# Nanobody design against an archaeal HEPN domain-containing protein

The target is a HEPN domain-containing protein from a Candidatus Bathyarchaeota archaeon.

Target sequence: MAVNDKISKALKSAINHLENSISTLKNKDENSFADAVWHVAAELEYALFLFSVTLQNEKDKSGWRINPKRKKYEVGQTLVTVQNLLNEAEKHMESKKLLDAYKKTYIARHHILKVQEDLAKKKREALKKKAGKAKK

Starting nanobody, numbered sequentially along the chain: QVQLQESGGGLVQAGGSLRLSCAASGSTSNIETMGWYRQAPGKQRELVAHSGRFAGGFYADSVKGRFTISRDNAKNTVYLQMNSLKPEDTAVYYCNAESFSDDDDFYMYWGQGTQVTVSS

A model of the two together, with the target as the first chain:
């Protein structure tokens, strides 16, 4: 399988997992949501690795603005943002604009990492509450 | 500003193992990706492995199954366990980190490199 086909397959898989994350978020199924987000992240990391191998040239990413409006973190809007970015990346792959697809995928991964960071923070806070109750 | 320091390189016989370490210091709270590249004499630098903050490791086909990347986010350190080393693994190995500023500007940082030499 050509590397570009592997990238496109990874992007499609990430989009499918992203749809699951949106659904599980609406259903308030926290374990399934965390699992879906993890799969999105894994597919995006794989795609970005393949992009890096295929492009081979180190591209200066200075000037890449990830959150130019500096929007406050909100999980639902963040997932919609990722969805739009990945749809754009797929369109760029279809047009053989590999660098543009890479940029969109990279930004999408950044936003997914913010979701994962929020989930990790909530897990740590939950563990502290359990520890406090256990000592009472 | 992030500074990267590699260690663990050296001379090893074919079939042997080495473990590379890369410690990040400075403004490390926003590091998202850490990884390893290598450059053999006369060749372009190539990606060997990378690890995202929360995802597992990904590898170039030439090292898959022999190398393992791992990451300690609390120490801002990335490791490369290199097993079943071959002469073609001989290269300078560079640590890489990708991060964003508080303003979400992208930065990429490189270490000075550590030499790995695999004798036949």
């Amino acid at each position: 399988m050509a590397v570009n086909d592997k990238i496109s397959k990874a992007l499609k898989s990430a989009i499918n997992h992203l749809e699951n994350s949106i659904s599980t978020l609406k259903n308030k199924d926290e374990n399934s949501f965390a699992d879906a987000v993890w799969h999105v992240a894994a597919e995006l990391e794989y795609a970005l690795f393949l992009f890096s191998v295929t492009l081979q040239n180190e591209k200066d990413k200075s000037g890449w603005r990830i959150n130019p409006k500096r929007k406050k973190y909100e999980v639902g809007q963040t997932l919609v943002t990722v969805q739009n970015l990945l749809n754009e990346a797929e369109k760029h792959m279809e047009s053989k604009k590999l660098l543009d697809a890479y940029k969109k995928t990279y930004i999408a991964r950044h936003h997914i990492l913010k979701v994962q960071e929020d989930l990790a923070k909530k897990k740590r806070e939950a563990l502290k509450k359990k520890a406090g109750k256990a000592k009472k | 500003q992030v500074q990267l320091q590699e260690s663990g390189g050296g001379l090893v016989q074919a079939g042997g193992s080495l473990r590379l370490s890369c410690a990040a210091s400075g403004s490390t709270s926003n590091i998202e990706t850490m990884g390893w590249y290598r450059q053999a004499p006369g060749k372009q630098r190539e990606l060997v492995a990378h690890s995202g903050r929360f995802a597992g490791g990904f590898y170039a086909d030439s090292v898959k199954g022999r190398f393992t990347i791992s990451r300690d986010n609390a120490k801002n350190t990335v490791y490369l366990q290199m097993n079943s080393l071959k002469p073609e693994d001989t290269a300078v190995y560079y640590c890489n980190a990708e991060s964003f500023s508080d303003d979400d500007d992208f930065y990429m940082y490189w270490g000075q490199g550590t030499q790995v030499t695999v004798s036949s």

All structures and binding effects here come from computation, and only experiments could confirm them.

## CDR1 and CDR2 beside the His110 helix

The first mutant carries E32Y. In the starting nanobody, which serves as the template until a mutant improves on it, Glu32 of CDR1 hydrogen-bonds to the target's His110 and rests against His110 and Leu113. Predicted affinity holds about level, so the template is unchanged. Tyr32 keeps only the Leu113 contact, and the pose shifts. New salt bridges, from binder Glu98 to target Arg109 and from binder Asp104 to target Lys114, may offset the lost hydrogen bond.

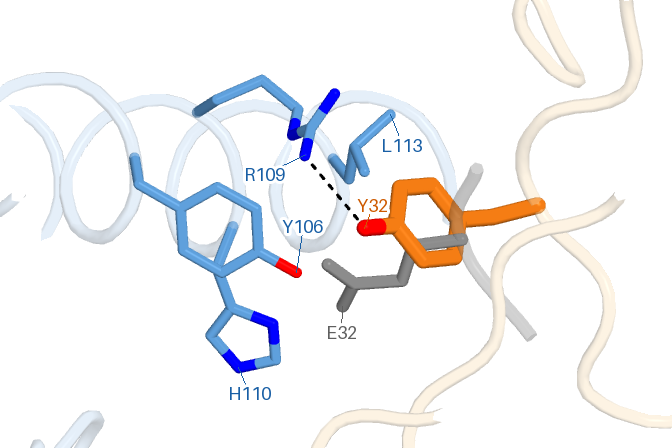
E32Y near target Tyr106, Arg109, His110 and Leu113, with the old side chain in gray, the new in orange and target residues in blue. Dashes in these pictures mark polar contacts in a single prediction; the description keeps to bonds found in a majority of the models.

F54G removes a CDR2 ring that lies against the target's Gln116 and Glu117. Predicted affinity falls, and the mutation is dropped. The complex has no reliable pose, so its contacts cannot be read. Glycine both removes packing surface and loosens the backbone, and either could unsettle this loop.

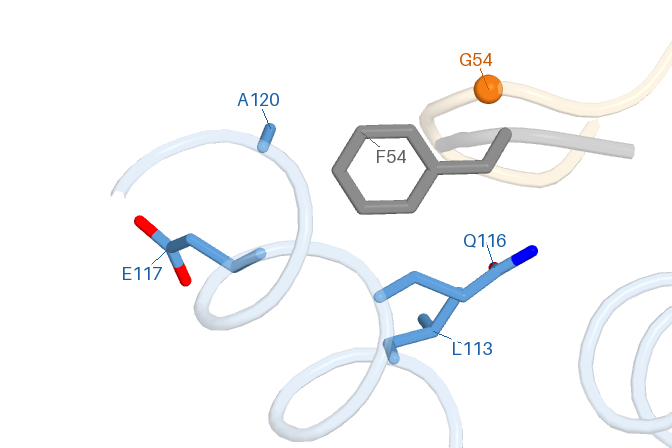
F54G with target Leu113, Gln116, Glu117 and Ala120.

## CDR2 and the helix bearing Glu45 and Phe49

F58N replaces another CDR2 phenylalanine, this one in contact with target Glu45, Tyr46 and Phe49. Predicted affinity rises sharply, and the mutant becomes the template. Asn58 still meets Tyr46 and Phe49 but no longer presses on Glu45. A small polar amide may fit better than a bulky hydrophobic ring beside that carboxylate, which is costly to shield from water.

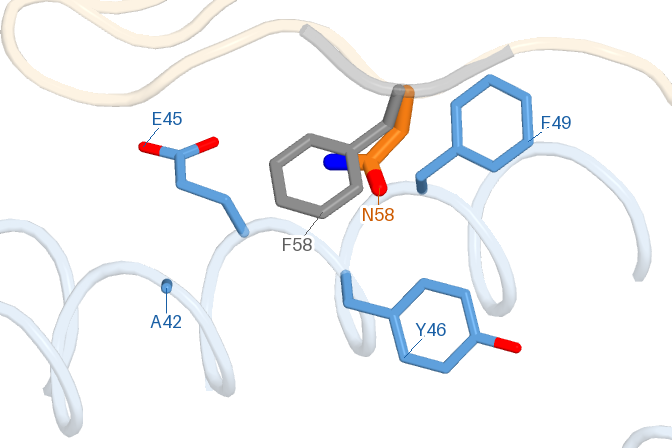
F58N with target Ala42, Glu45, Tyr46 and Phe49.

The next mutant combines G52R, N58K and Y59Q in CDR2. In the template, Gly52 grazes target Glu45, Asn58 sits against Tyr46 and Phe49, and Tyr59 just reaches Phe49. There is a steep fall in predicted affinity, and the set is discarded. No dependable pose emerges. Long cationic side chains might seem suited to the neighborhood of Glu45, but they may crowd a close-fitting loop. The loss cannot be assigned to any one mutation.

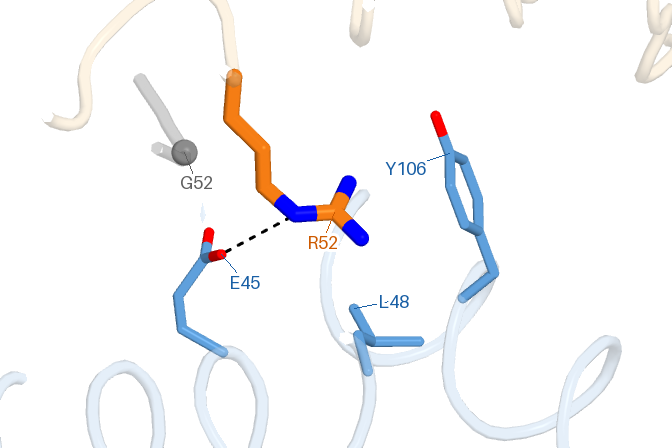
G52R with target Glu45, Leu48 and Tyr106.

## The loops around Trp64 and Tyr106

F106G strips the side chain from the binder's Phe106, a CDR3 residue that lies against the target's Trp64 and Tyr106. Predicted affinity falls a long way, and Phe106 stays. Gly106 only brushes target Gly63 and Trp64, and binder Glu98 loses its hydrogen bond to Tyr106. Polar contacts appear elsewhere, including a salt bridge from binder Glu32 to target Arg109, but apparently cannot replace hydrophobic packing against the two aromatic rings.

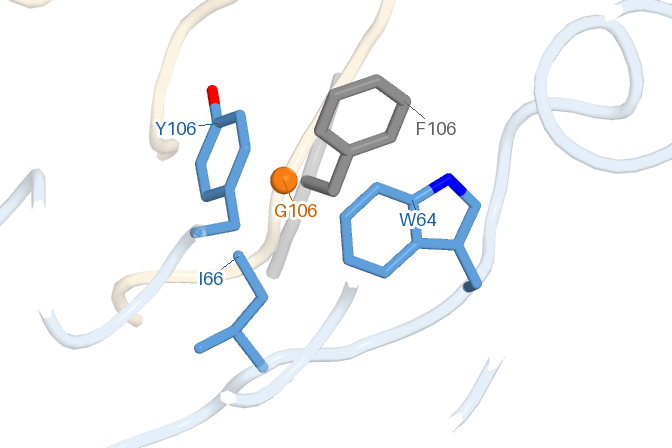
F106G with target Trp64, Ile66 and Tyr106.

E32S shortens the CDR1 glutamate that hydrogen-bonds to target His110 and contacts Leu113. The result is a fall in predicted affinity, so Glu32 remains. Serine loses His110 and scarcely reaches Leu113. Tyrosine also gave up the hydrogen bond, yet was tolerated, which suggests that enough length to reach the helix matters more than that particular bond.

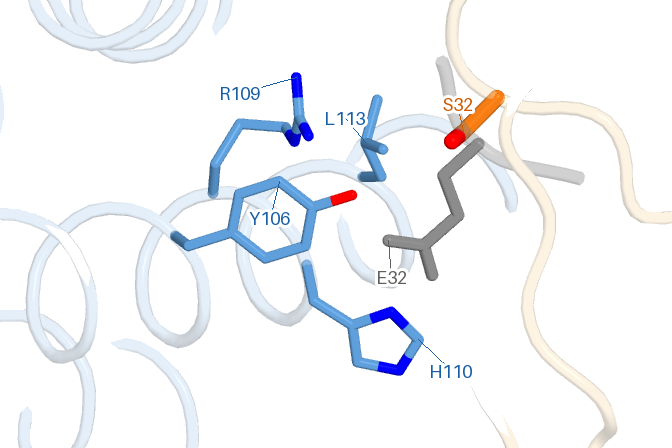
E32S with target Tyr106, Arg109, His110 and Leu113.

G56V, D105E and M108S arrive together. Gly56 in CDR2 has no stable target contact, while in CDR3, Asp105 forms a salt bridge with target Arg65 and Met108 lightly touches Lys61. Predicted affinity rises, and all three enter the template. Val56 now meets target Trp38, Ala42 and Glu45. Glu105 keeps the salt bridge and also lies along Arg65, while Ser108 makes no lasting contact. The added packing from valine or from the longer acid could explain the gain, but their contributions cannot be separated.

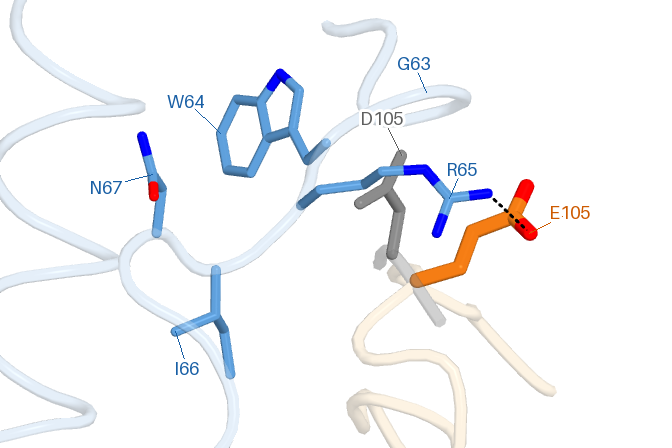
D105E with target Gly63, Trp64, Arg65, Ile66 and Asn67.

Y107Q changes a CDR3 tyrosine that has no persistent contact with the target. Predicted affinity rises again, making this mutant the template. Gln107 is no more engaged than the tyrosine was, but other binder residues adjust: His50 packs against target Leu48, Glu98 against Tyr106 and Phe100 against Trp64, while Glu98 loses a salt bridge to Lys61. The effect is probably indirect, perhaps through the way CDR3 settles onto the surface.

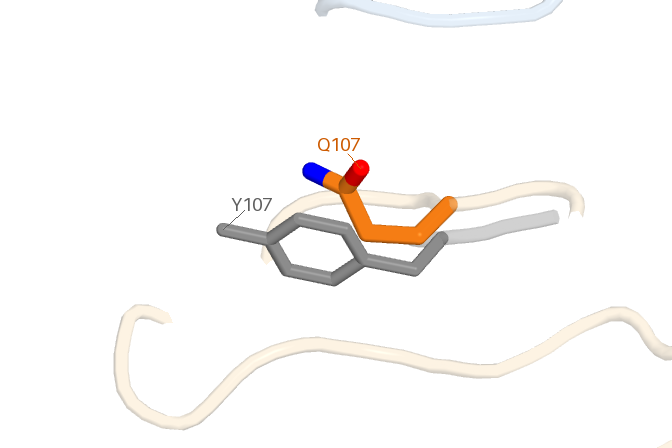
Y107Q, with no target residue near enough to be drawn.

## The surface from Glu45 to Tyr106 and Arg109

S51N enlarges a CDR2 serine that only skims target Glu45. Predicted affinity hardly moves, and the template keeps serine. Asn51 makes the same glancing contact, so exchanging one small polar residue for another seems to offer the target nothing new.

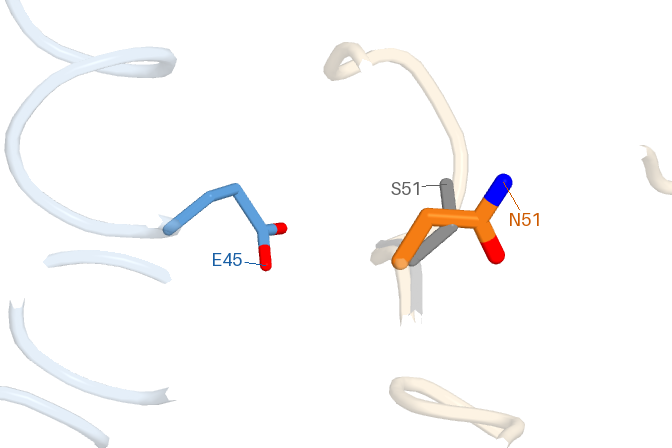
S51N with target Glu45.

E98I puts a branched hydrocarbon in place of the CDR3 glutamate that hydrogen-bonds to and rests on target Tyr106. Predicted affinity falls heavily, and Glu98 is retained. Ile98 contacts Lys61 and Tyr106 but cannot form a side-chain hydrogen bond. Binder Phe100 moves off Trp64 and Tyr106 toward His110, and the backbone of binder Gly52 loses its bond to Glu45. The glutamate probably helps position the wider interface in a way that packing alone cannot.

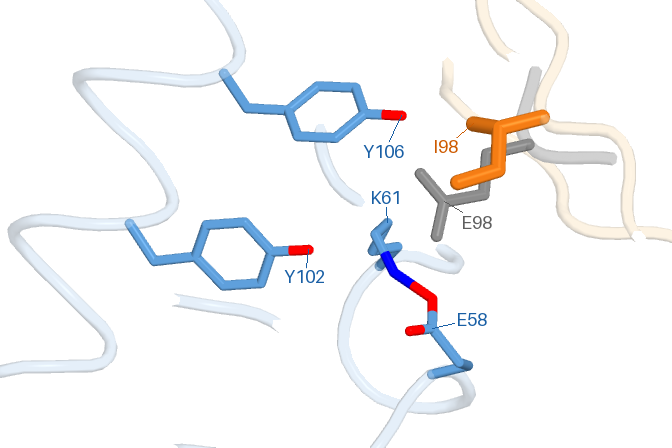
E98I with target Glu58, Lys61, Tyr102 and Tyr106.

Another mutant brings together T33E, A55N and Y59M. Thr33 of CDR1 hydrogen-bonds to target Tyr106 and Arg109; in CDR2, Ala55 sits against Glu45 and Tyr59 grazes Phe49. A large fall in predicted affinity follows, and none is kept. The pose is too uncertain to interpret. Glutamate could in principle pair with Arg109, but it may be too long to preserve threonine's bonds. The other mutations could equally be responsible.

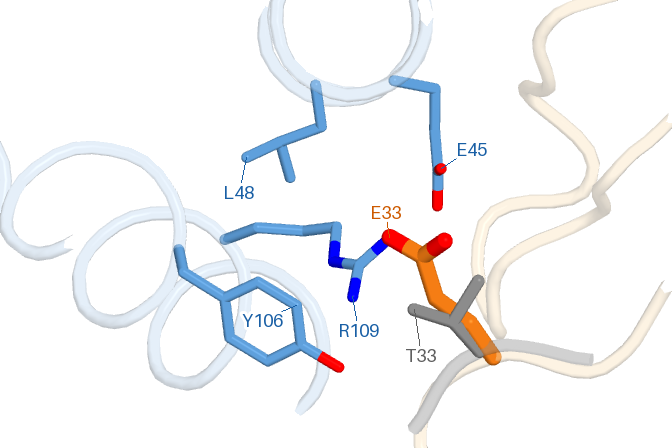
T33E laid onto the template's pose, with target Glu45, Leu48, Tyr106 and Arg109.

## CDR3 and the aromatic contacts of CDR2

F54I, D102I and F106V are tested as a group. Binder Phe54 lies on target Gln116 and Glu117, and Asp102 in CDR3 has no regular partner. Binder Phe106 packs against Trp64 and Tyr106 and shares a backbone hydrogen bond with Trp64. Predicted affinity falls, leaving the template as it is. Val106 preserves those contacts and Ile102 stays clear of the target, but Ile54 only brushes Trp38 and Gln116. Binder Thr33 also loses its bond to Tyr106. Poorer packing at position 54 would agree with F54G, although this mutant does not isolate it.

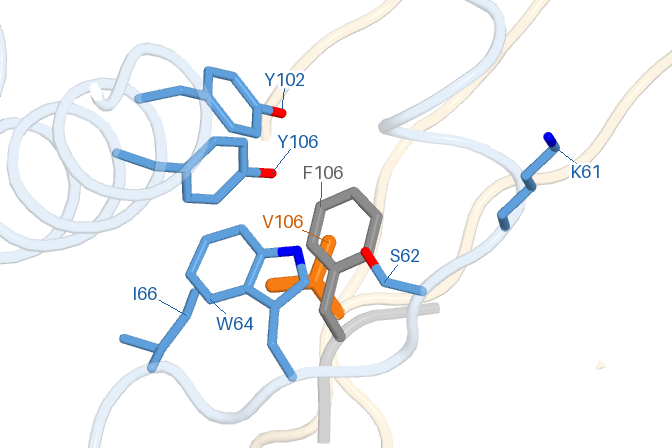
F106V with target Lys61, Ser62, Trp64, Ile66, Tyr102 and Tyr106.

F100W enlarges the CDR3 ring nestled against target Trp64, Ile66 and Tyr106. Predicted affinity is essentially unchanged, and Phe100 stays. Tryptophan meets the same residues, while binder Asp104 loses its packing on Ile66. This hydrophobic patch appears to accept a larger ring without rewarding it.

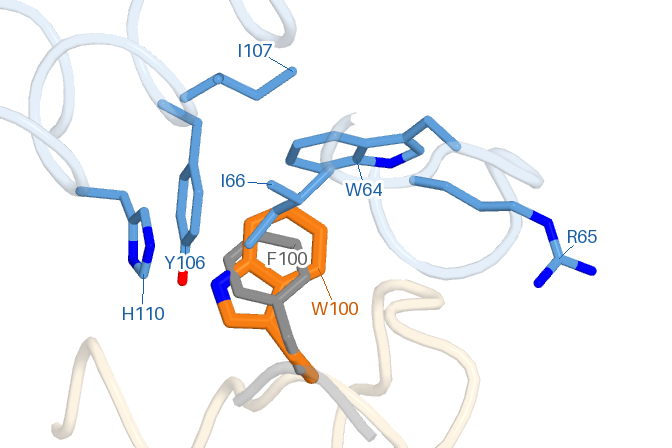
F100W with target Trp64, Arg65, Ile66, Tyr106, Ile107 and His110.

D102E lengthens a CDR3 aspartate that makes no sustained target contact. Predicted affinity stays about the same, so the mutation is not adopted. Glu102 finds no partner either, and binder Asp104 again slips off target Ile66. An extra methylene with the same charge probably matters little in a residue away from the target.

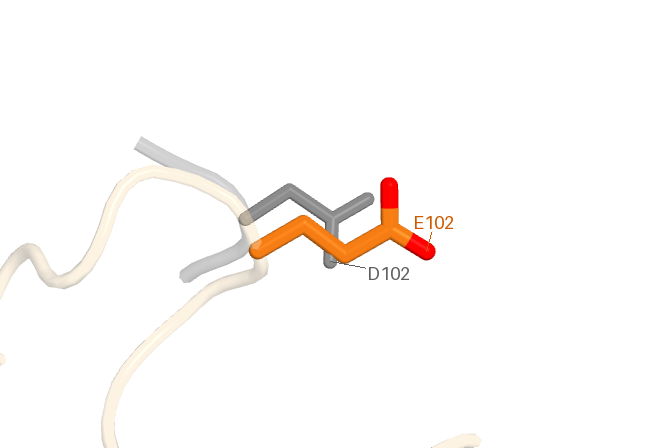
D102E, with no target residue within drawing distance.

N58Y restores a ring where the binder's Asn58 meets target Tyr46 and Phe49. Predicted affinity falls, and asparagine is kept. Tyr58 retains those contacts, adds a hydrogen bond to the backbone of target Ala42, and presses on Glu45 as the original phenylalanine did. Both aromatic residues thus fare worse than asparagine, consistent with a cost for crowding Glu45. Additional contacts need not mean a better design.

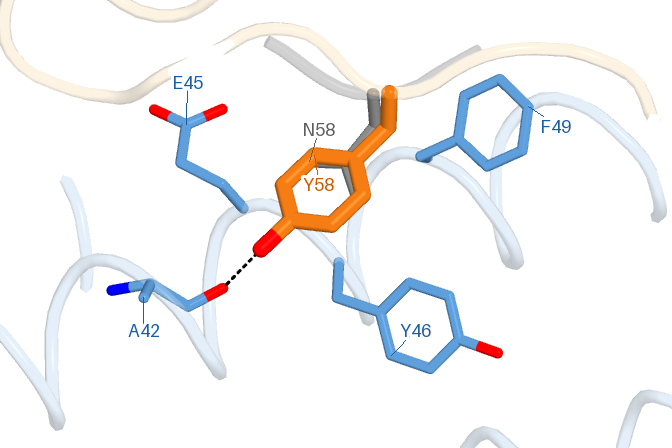
N58Y with target Ala42, Glu45, Tyr46 and Phe49.

F54Y adds a hydroxyl to the CDR2 ring lying against target Gln116 and Glu117. Predicted affinity shows little change, and the template stands. Tyr54 keeps the packing and hydrogen-bonds to Glu117. Elsewhere, binder Glu98 regains its salt bridge to Lys61, while Thr33 loses its bond to Tyr106 and Phe100 trades Trp64 for His110. These changes may cancel, and an exposed hydrogen bond often gains little over bonding to water.

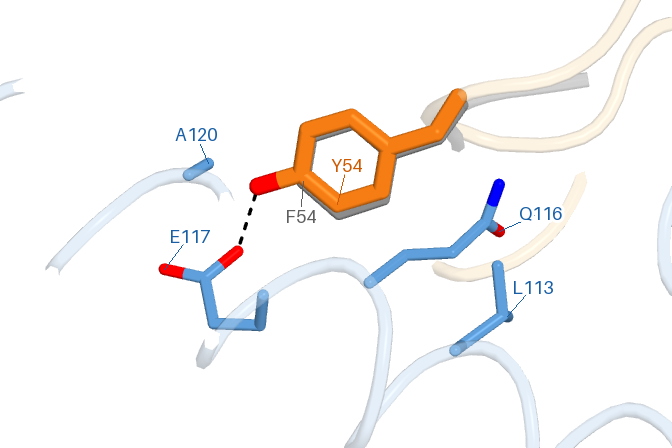
F54Y with target Leu113, Gln116, Glu117 and Ala120.

## The interface as a whole

The best design carries G56V, F58N, D105E, Y107Q and M108S. Its predicted affinity is far above that of the starting nanobody, and its interface is modelled with confidence. The packing first seen for Val56 is not among its established contacts, so that residue's role remains uncertain.

Final sequence: QVQLQESGGGLVQAGGSLRLSCAASGSTSNIETMGWYRQAPGKQRELVAHSGRFAVGNYADSVKGRFTISRDNAKNTVYLQMNSLKPEDTAVYYCNAESFSDDDEFQSYWGQGTQVTVSS

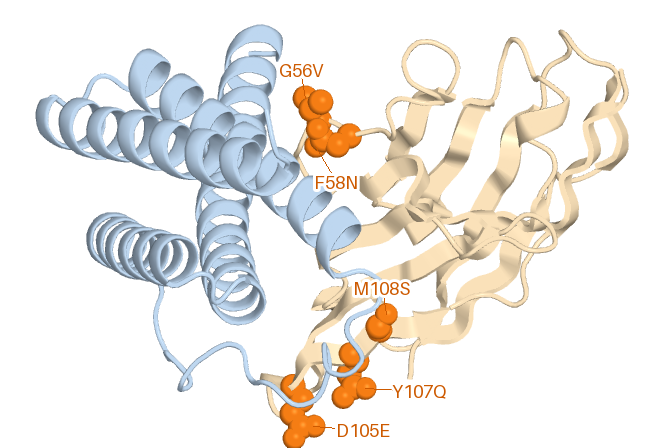
The final complex, with the target in pale blue, the binder in pale orange and side chains that differ from the start as orange spheres.

The predictions favor a binder that surrounds the target's Tyr106 with both polar and hydrophobic partners. Binder Glu98 and Thr33 supply hydrogen bonds, with Thr33 also reaching Arg109. An aromatic residue at binder position 100 and a hydrophobic one at 106, preferably phenylalanine on this evidence, cover Tyr106 and Trp64. CDR3 also forms backbone hydrogen bonds along the target's Trp64 to Ile66 loop and presents an acid at position 105 to Arg65. Glutamine is favored over tyrosine at binder position 107, despite making no steady contact.

On the neighboring helices, the models prefer a side chain at binder position 32 long enough to reach His110 or Leu113, and a ring at 54 against Gln116 and Glu117. Binder Leu47 and His50 cover target Phe49, while Gly52 and Ala55 sit close to Glu45. Position 58 does best with the compact, polar asparagine. The changes to avoid are an aromatic ring at 58, glycine at 54 or 106, serine at 32 and isoleucine in place of Glu98. Enlarging binder Thr33, Gly52 or Ala55 also calls for caution, although that evidence comes only from combined mutations.